# Mutating a minibinder against a Myroides DUF4296 protein

The target is a DUF4296 domain-containing protein from Myroides.

Target sequence: MQKYIYLLTIVVFMIFSGCNESIDTPNNKREVSLFTKTEIDSLLTVYDKHANNYSNLYKKALYGDKNALKSYSDLMLEINVLDNKLQHLINQNKIASNQLKKYMNLKKKFTQ

Starting binder: NEEDDEELSEAEQRSLKRFIRENRRELKELARRWGISPEEFEKMIKDLDEGKISPVQVLRRILRRAQQQVLSANQ

Computed backbone of the complex, before any changes:
């Protein structure tokens, strides 16, 4: 019944593996790629924080907690902004496989 | 699914209905923000008053519209 949610536990370790990156290369493409990876990690960290707060706020708001209702609304607006940023980076093919897996897992928390 | 089933006592249901009525304007504006028209919102309130839906179901519809906007960007 809910076991198919665990089938989306995609074990794709397709990180930058197979990349023989030279640590002494002055290639600005690699520096931009590292900067973009750091940016995505930062966005996912904030997304994770909000996803961890989501279920408690949802439950409180569902049963008539006025402050939780306002916090839930604010949280979802922030998540929408973060999600748009992440979608842009995904569409530009700038996300590593482990980052995409984390993003997908975090989004699932909002369907529960 | 969540464990937020609709098995509330009558007292809890009345309390939640009161919460909805006391915050009707705020809930209507919140619903509008997430794509529930004022007309759709008022129909939910009428259905609630007629016993066709529970107070939890009213709140769930509003909260899940925000959820749907986040998830729809994923298609």
């Amino acid at each position: 019944m809910q076991k198919y949610i665990y089938l989306l536990t995609i074990v794709v370790f397709m990180i930058f593996s197979g990349c023989n990156e030279s640590i002494d290369t002055p290639n600005n493409k690699r520096e931009v790629s590292l900067f973009t990876k750091t940016e995505i990690d930062s966005l996912l960290t904030v997304y994770d924080k909000h996803a961890n707060n989501y279920s408690n706020l949802y439950k409180k708001a569902l049963y008539g907690d006025k402050n939780a209702l306002k916090s839930y609304s604010d949280l979802m607006l922030e998540i929408n902004v973060l999600d748009n940023k992440l979608q842009h980076l995904i569409n530009q093919n700038k996300i590593a496989s482990n980052q995409l897996k984390k993003y997908m897992n975090l989004k699932k928390k909002f369907t529960q | 699914n969540e464990e937020d089933d609709e098995e509330l006592s009558e007292a809890e249901q009345r309390s939640l209905k009161r919460f909805i009525r006391e915050n009707r304007r705020e809930l209507k504006e919140l619903a509008r923000r997430w794509g529930i028209s004022p007309e759709e919102f008022e129909k939910m309130i009428k259905d609630l008053d007629e016993g066709k839906i529970s107070p939890v179901q009213v709140l769930r519809r509003i909260l899940r519209r925000a959820q749907q906007q986040v998830l729809s960007a994923n298609q």

All structures and outcomes here are computed predictions, not laboratory measurements.

## Step 1: E2→V and L16→K

Binder E2, in helix 1, makes no stable contact, while L16, in helix 2, rests against target Y63. The pair is predicted to be harmful, so the starting binder remains the template, the best design so far. V2 stays unengaged; K16 keeps the contact and adds a hydrogen bond to Y63's backbone. Partly burying a charge may cost more than that bond returns.

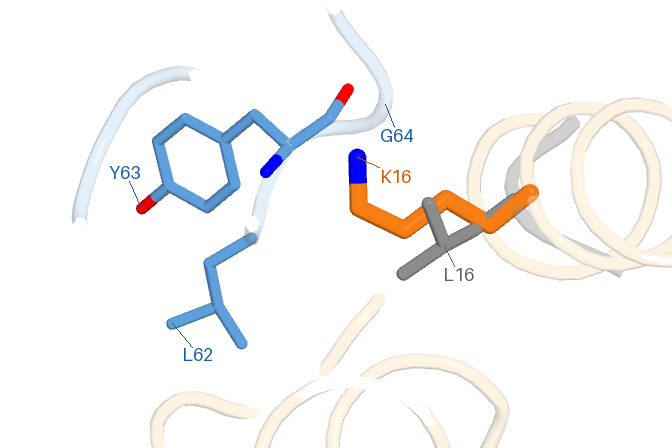
L16→K near target L62, Y63 and G64, with the old side chain gray, the new one orange and target residues blue. Only one of the repeated predictions is pictured each time, with dashes for its possible hydrogen bonds; a bond that most other predictions lack is treated as absent in the text.

## Step 2: E2→S and L63→F

Binder E2 changes again, along with L63 in helix 4, which nestles among target Y58, A61, L62 and Y72 and shares a backbone hydrogen bond with Y72. The predicted effect is negative. F63 also reaches target L69 but loses the hydrogen bond, perhaps because the ring fits awkwardly. S2 contacts nothing steadily, though it could still contribute.

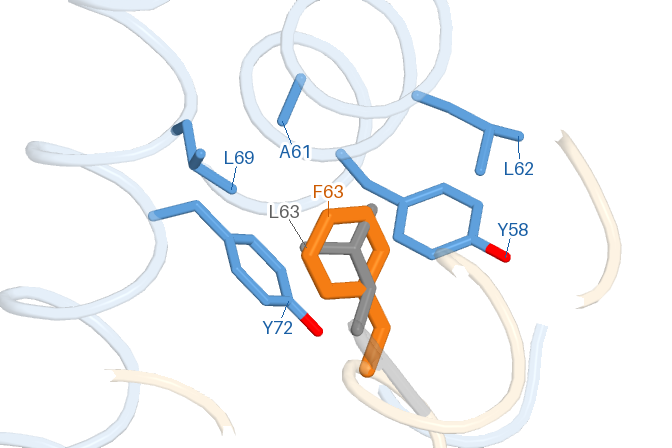
L63→F among target Y58, A61, L62, L69 and Y72.

## Step 3: F19→H and R33→Q

In binder helix 2, F19 lies against target G64 and K66, and R33 hydrogen-bonds to target S73. These mutations are predicted to be very harmful, leaving no reliable binding pose. Histidine is more polar than phenylalanine and glutamine shorter than arginine; either could loosen the helix's hold.

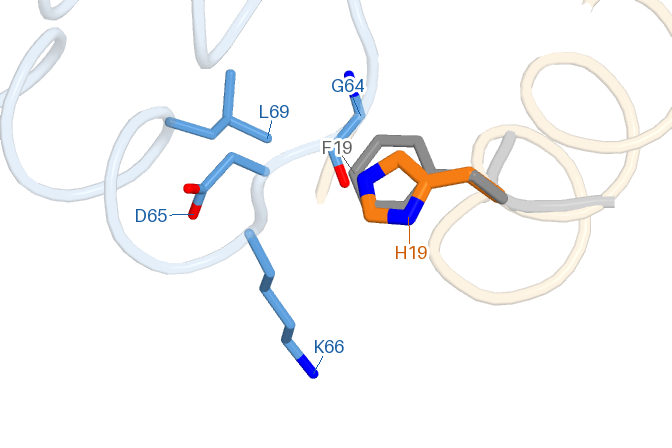
F19→H overlaid on the template's pose, near target G64, D65, K66 and L69.

## Step 4: L27→E and L30→F

Both binder leucines, in helix 2, touch target L69. The predicted effect is strongly negative, and the binder cannot be placed with confidence. A carboxylate probably suits this nonpolar patch poorly, and the ring may crowd it.

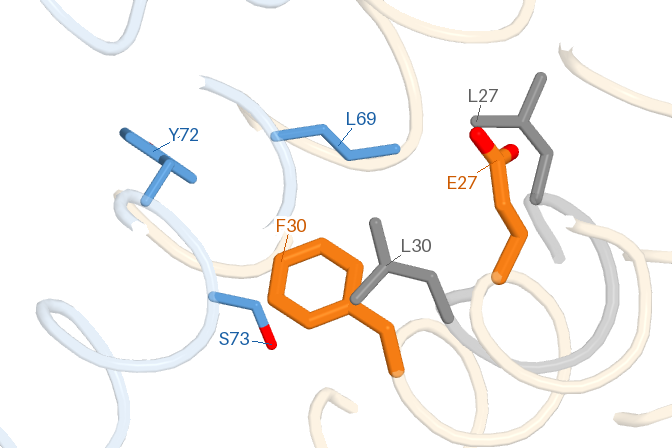
L27→E and L30→F near target L69, Y72 and S73.

## Step 5: W34→Y and L63→V

Binder W34, in helix 2, covers target M76 and L77, while L63 occupies the pocket by target Y58 and Y72. Shrinking both is predicted to be very harmful, with no dependable pose. Valine may underfill the pocket, and tyrosine brings a hydroxyl to a greasy surface.

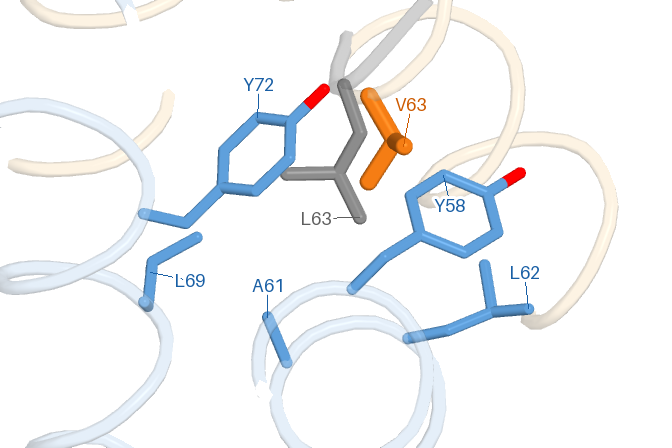
L63→V overlaid on the template's pose, among target Y58, A61, L62, L69 and Y72.

## Step 6: R60→H and L63→F

Binder R60, in helix 4, only grazes target Y58 and L62, beside the pocket holding L63. The predicted effect is strongly negative, and the pose becomes uncertain. Since F63 retains a pose in step 2, H60 probably adds to the damage.

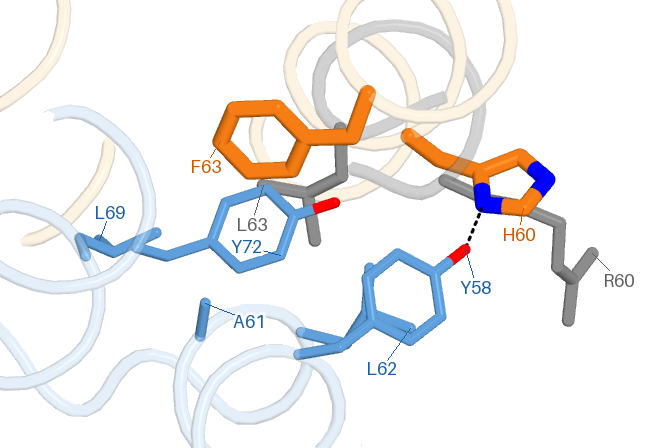
R60→H and L63→F near target Y58, A61, L62, L69 and Y72.

## Step 7: L59→F and L63→D

Binder L59, in helix 4, meets target L62, as does the pocket residue L63. This combination is predicted to be very harmful and yields no convincing pose. Burying aspartate among nonpolar side chains is the likeliest problem, although F59 may also crowd the site.

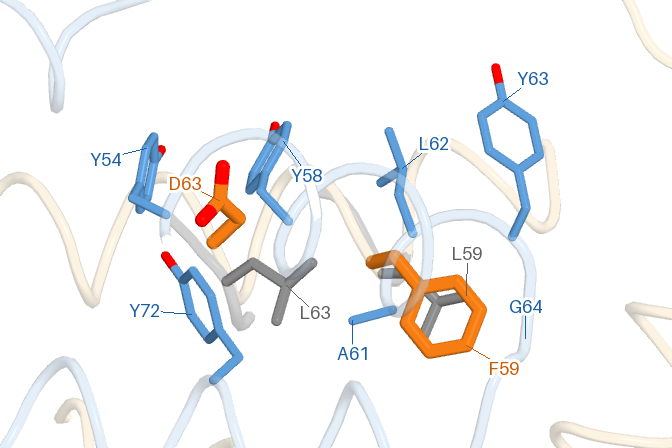
L59→F and L63→D overlaid on the template's pose, near target Y58, A61, L62 and Y72.

## Step 8: E26→M and L30→I

Binder E26, in helix 2, forms a salt bridge with target K66, and L30 touches target L69. The pair is predicted to be helpful and becomes the template. M26 lies along target K66 and K70, I30 has no steady contact, and binder R60 settles against target L62. Lysines have long nonpolar stems, and covering them may be worth more than an exposed salt bridge, though neither mutation is tested alone.

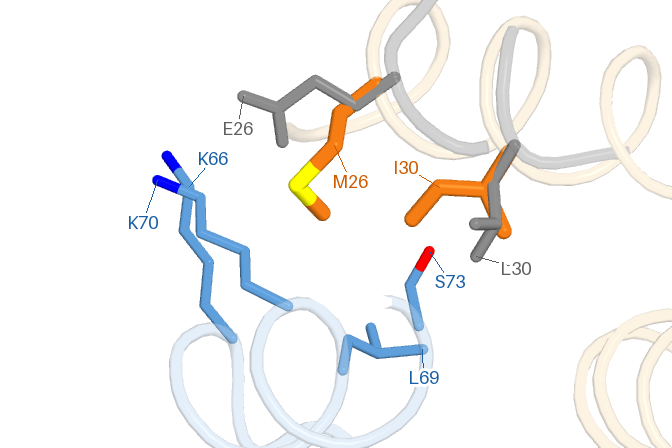
E26→M and L30→I near target K66, L69, K70 and S73.

## Step 9: E6→L and L16→Y

Binder E6, in helix 1, has no lasting contact, and L16 leans on target Y63. Here the predicted effect is strongly negative. Y16 still touches Y63 and hydrogen-bonds to the backbone of target L62 and Y63, but L6 merely brushes Y63 and binder L8 loses it. As in step 1, a polar group at 16 may disturb the nonpolar packing despite its new bonds.

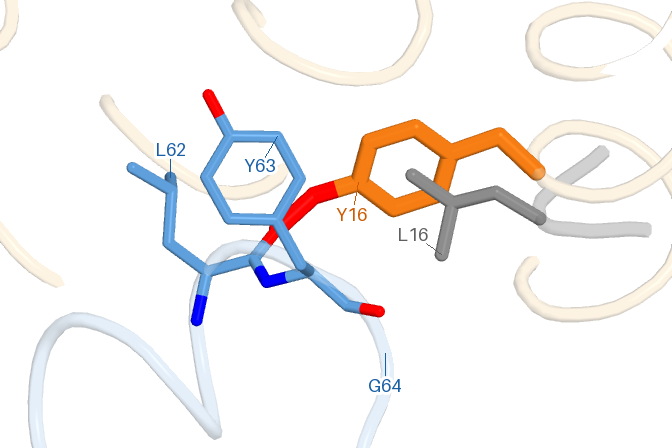
L16→Y near target L62, Y63 and G64.

## Step 10: W34→F and V56→F

Binder W34 sits over target M76 and L77, while V56, in helix 4, contacts target L62 and Y63. The predicted effect is positive, and both mutations enter the template. F34 meets target S73 and M76, F56 keeps valine's partners, and binder A73 gains target D83. The larger side chain at 56 may cover its patch better, but the credit cannot be divided.

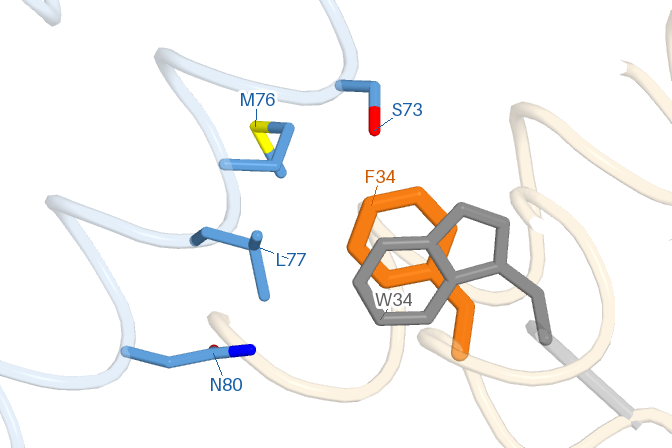
W34→F near target S73, M76, L77 and N80.

## Step 11: L59→M and L63→I

Binder L59 touches target L62, and L63 fills the adjoining pocket. Even these conservative mutations are predicted to be harmful. M59 keeps L62; I63 keeps all of leucine's contacts, including the hydrogen bond, and adds target L69. The contacts do not explain the loss.

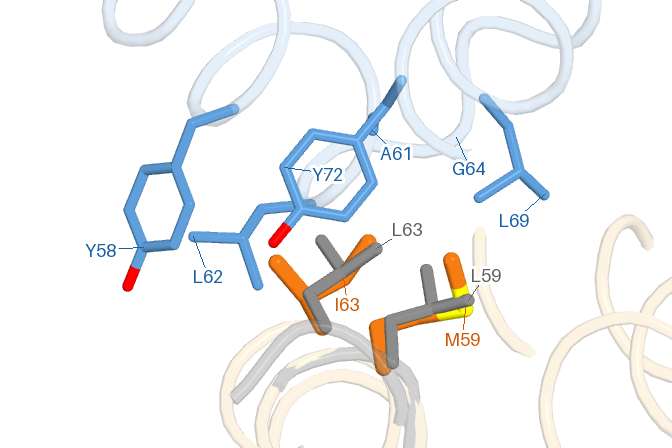
L59→M and L63→I near target Y58, A61, L62, G64, L69 and Y72.

## Step 12: M26→E and V70→L

Binder M26 now spans target K66, L69 and K70. Binder V70, in helix 4, touches target I79 and F110, with a backbone hydrogen bond to K107. The pair is predicted to be harmless but brings no gain, so the template stays. E26 hardly reaches the lysines, while L70 adds target D83, and other contacts shift. A loss at 26 may offset a gain at 70, or both may matter little.

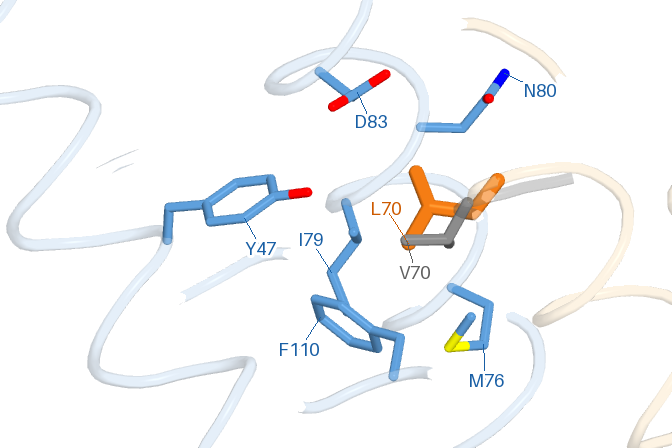
V70→L near target Y47, M76, I79, N80, D83 and F110.

## Step 13: F19→L and L63→W

Binder F19 covers target G64, K66 and L69, and L63 sits in its pocket by target Y72. The predicted effect is strongly negative, with no trustworthy pose. Tryptophan is probably too large for the pocket, and leucine may cover less than the ring at 19.

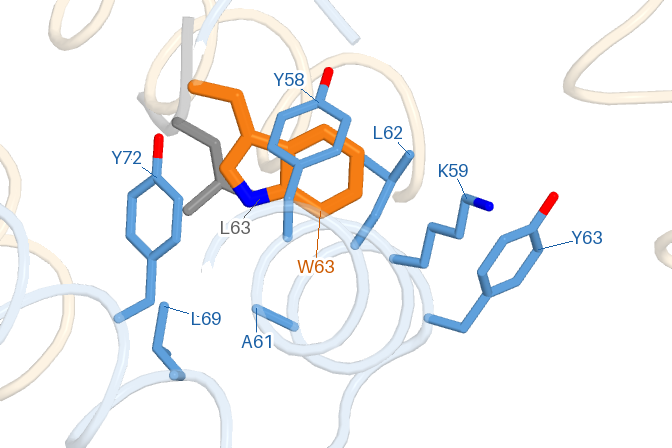
L63→W overlaid on the template's pose, near target Y58, A61, L62, L69 and Y72.

## Step 14: R33→K and Q67→V

Binder R33 hydrogen-bonds to target S73, pairs with D74 and touches L77. Binder Q67, in helix 4, hydrogen-bonds to target Y54 and the backbone of F110, which it also lies against. The predicted effect is neutral, and the template is kept. K33 retains only L77, while V67 rests on Y54 and F110. Nonpolar packing seems able to replace these polar bonds.

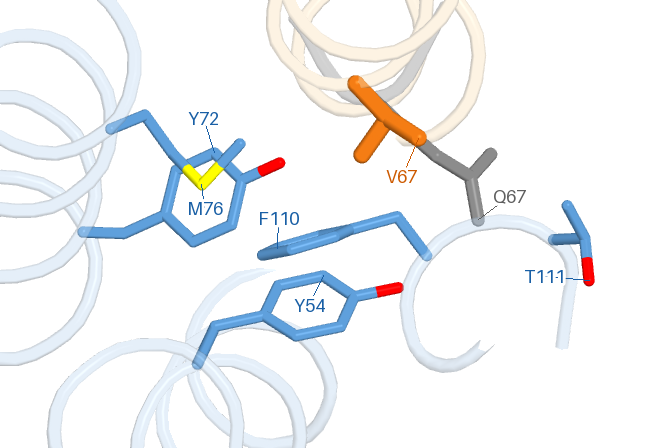
Q67→V near target Y54, Y72, M76, F110 and T111.

## Step 15: N23→W and Q67→I

Binder N23, in helix 2, touches and hydrogen-bonds to target K66, while Q67 links target Y54 and F110. Together the mutations are predicted to be very harmful, and no clear pose emerges. With the similar valine tolerated at 67, suspicion falls mainly on the bulky W23.

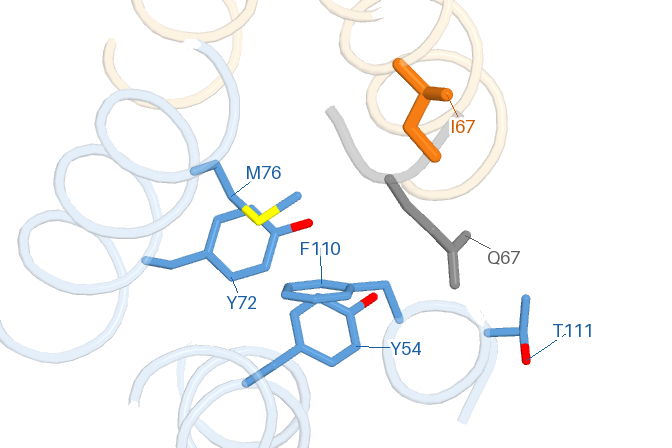
Q67→I overlaid on the template's pose, near target Y54, Y72, M76, F110 and T111.

## Step 16: I30→L and F56→G

Binder I30 now touches target L69 and S73, and F56 covers target L62 and Y63. The predicted effect is strongly negative. L30 keeps L69, but G56 loses all stable contact. Since leucine serves at 30 in the starting binder, glycine is the likelier cause: it removes a side chain and tends to destabilize helices.

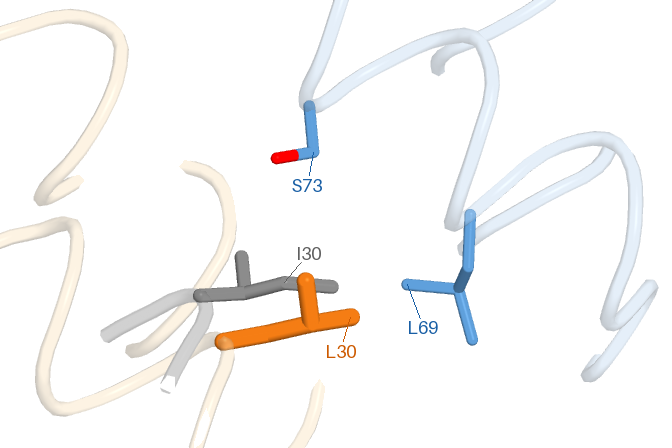
I30→L near target L69 and S73.

## Step 17: L27→T and A73→K

Binder L27 contacts target L69, and A73, in the loop after helix 4, touches target D83. This step is predicted to be harmful. K73 lies against target N80 and N84 and hydrogen-bonds to both, but T27 scarcely reaches L69. Exposed hydrogen bonds probably fail to repay the lost nonpolar contact.

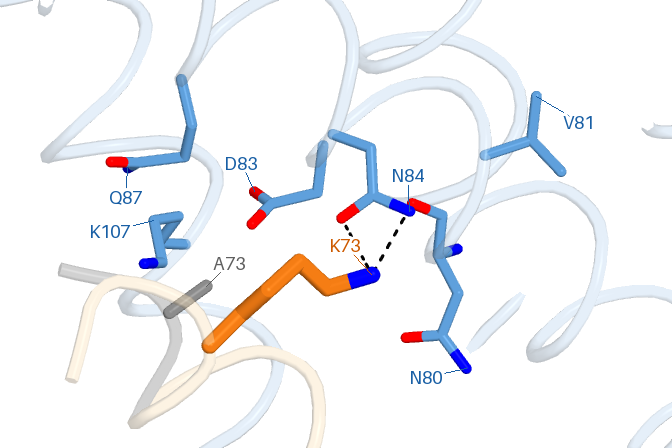
A73→K near target N80, V81, D83, N84, Q87 and K107.

## Step 18: Q69→M and V70→I

In binder helix 4, Q69 hydrogen-bonds to target N80, while V70 touches target I79 and F110 and has a backbone hydrogen bond to K107. The pair is predicted to be helpful and is carried forward. M69 rests against N80, and I70 contacts target M76, I79, N80 and F110. Broader nonpolar packing plausibly outweighs the lost hydrogen bonds, including that of binder Q67 to F110.

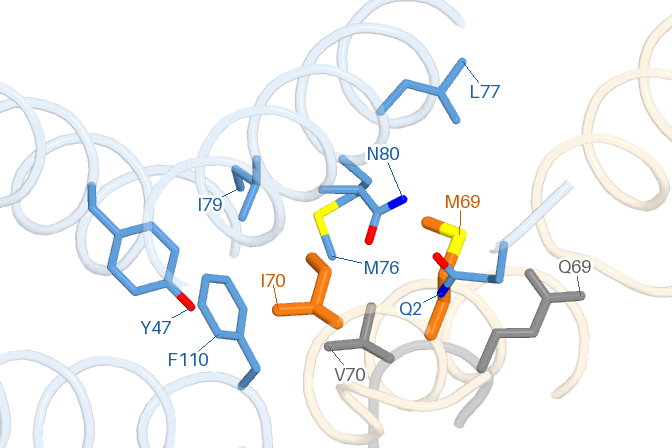
Q69→M and V70→I near target M76, L77, I79, N80 and F110.

## The final design

The best design carries E26→M, L30→I, W34→F, V56→F, Q69→M and V70→I. It is predicted to be much better than the start, with a confidently modelled interface.

Final binder: NEEDDEELSEAEQRSLKRFIRENRRMLKEIARRFGISPEEFEKMIKDLDEGKISPFQVLRRILRRAQQMILSANQ

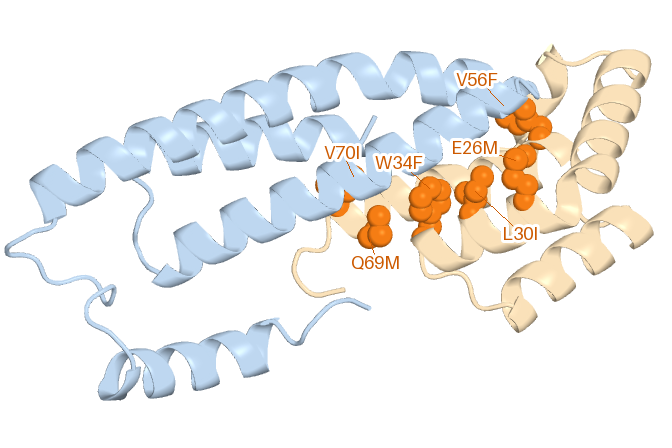
The final complex, with the target pale blue, the binder pale orange and mutated side chains as orange spheres.

## What this target wants

The predictions favor well-fitted nonpolar side chains on binder helices 2 and 4, though paired mutations leave individual contributions uncertain. On helix 4, they favor leucine at 63 in the pocket by target Y58 and Y72, phenylalanine at 56 and leucine at 59 over target L62, and methionine at 69 with isoleucine at 70 near target N80. Binder R60 is best retained.

On helix 2, they favor leucine at 16 against target Y63; F19, M26, L27 and I30 around target K66 and L69; a compact asparagine at 23; and phenylalanine at 34 over target M76. Binder positions 33 and 67 appear to tolerate some substitution.

The predictions argue against replacing binder L63, placing glycine at 56 or tryptophan at 23, and putting polar groups at 16, 19 or 27. Against this target, extra hydrogen bonds do not appear to make up for disturbed nonpolar packing.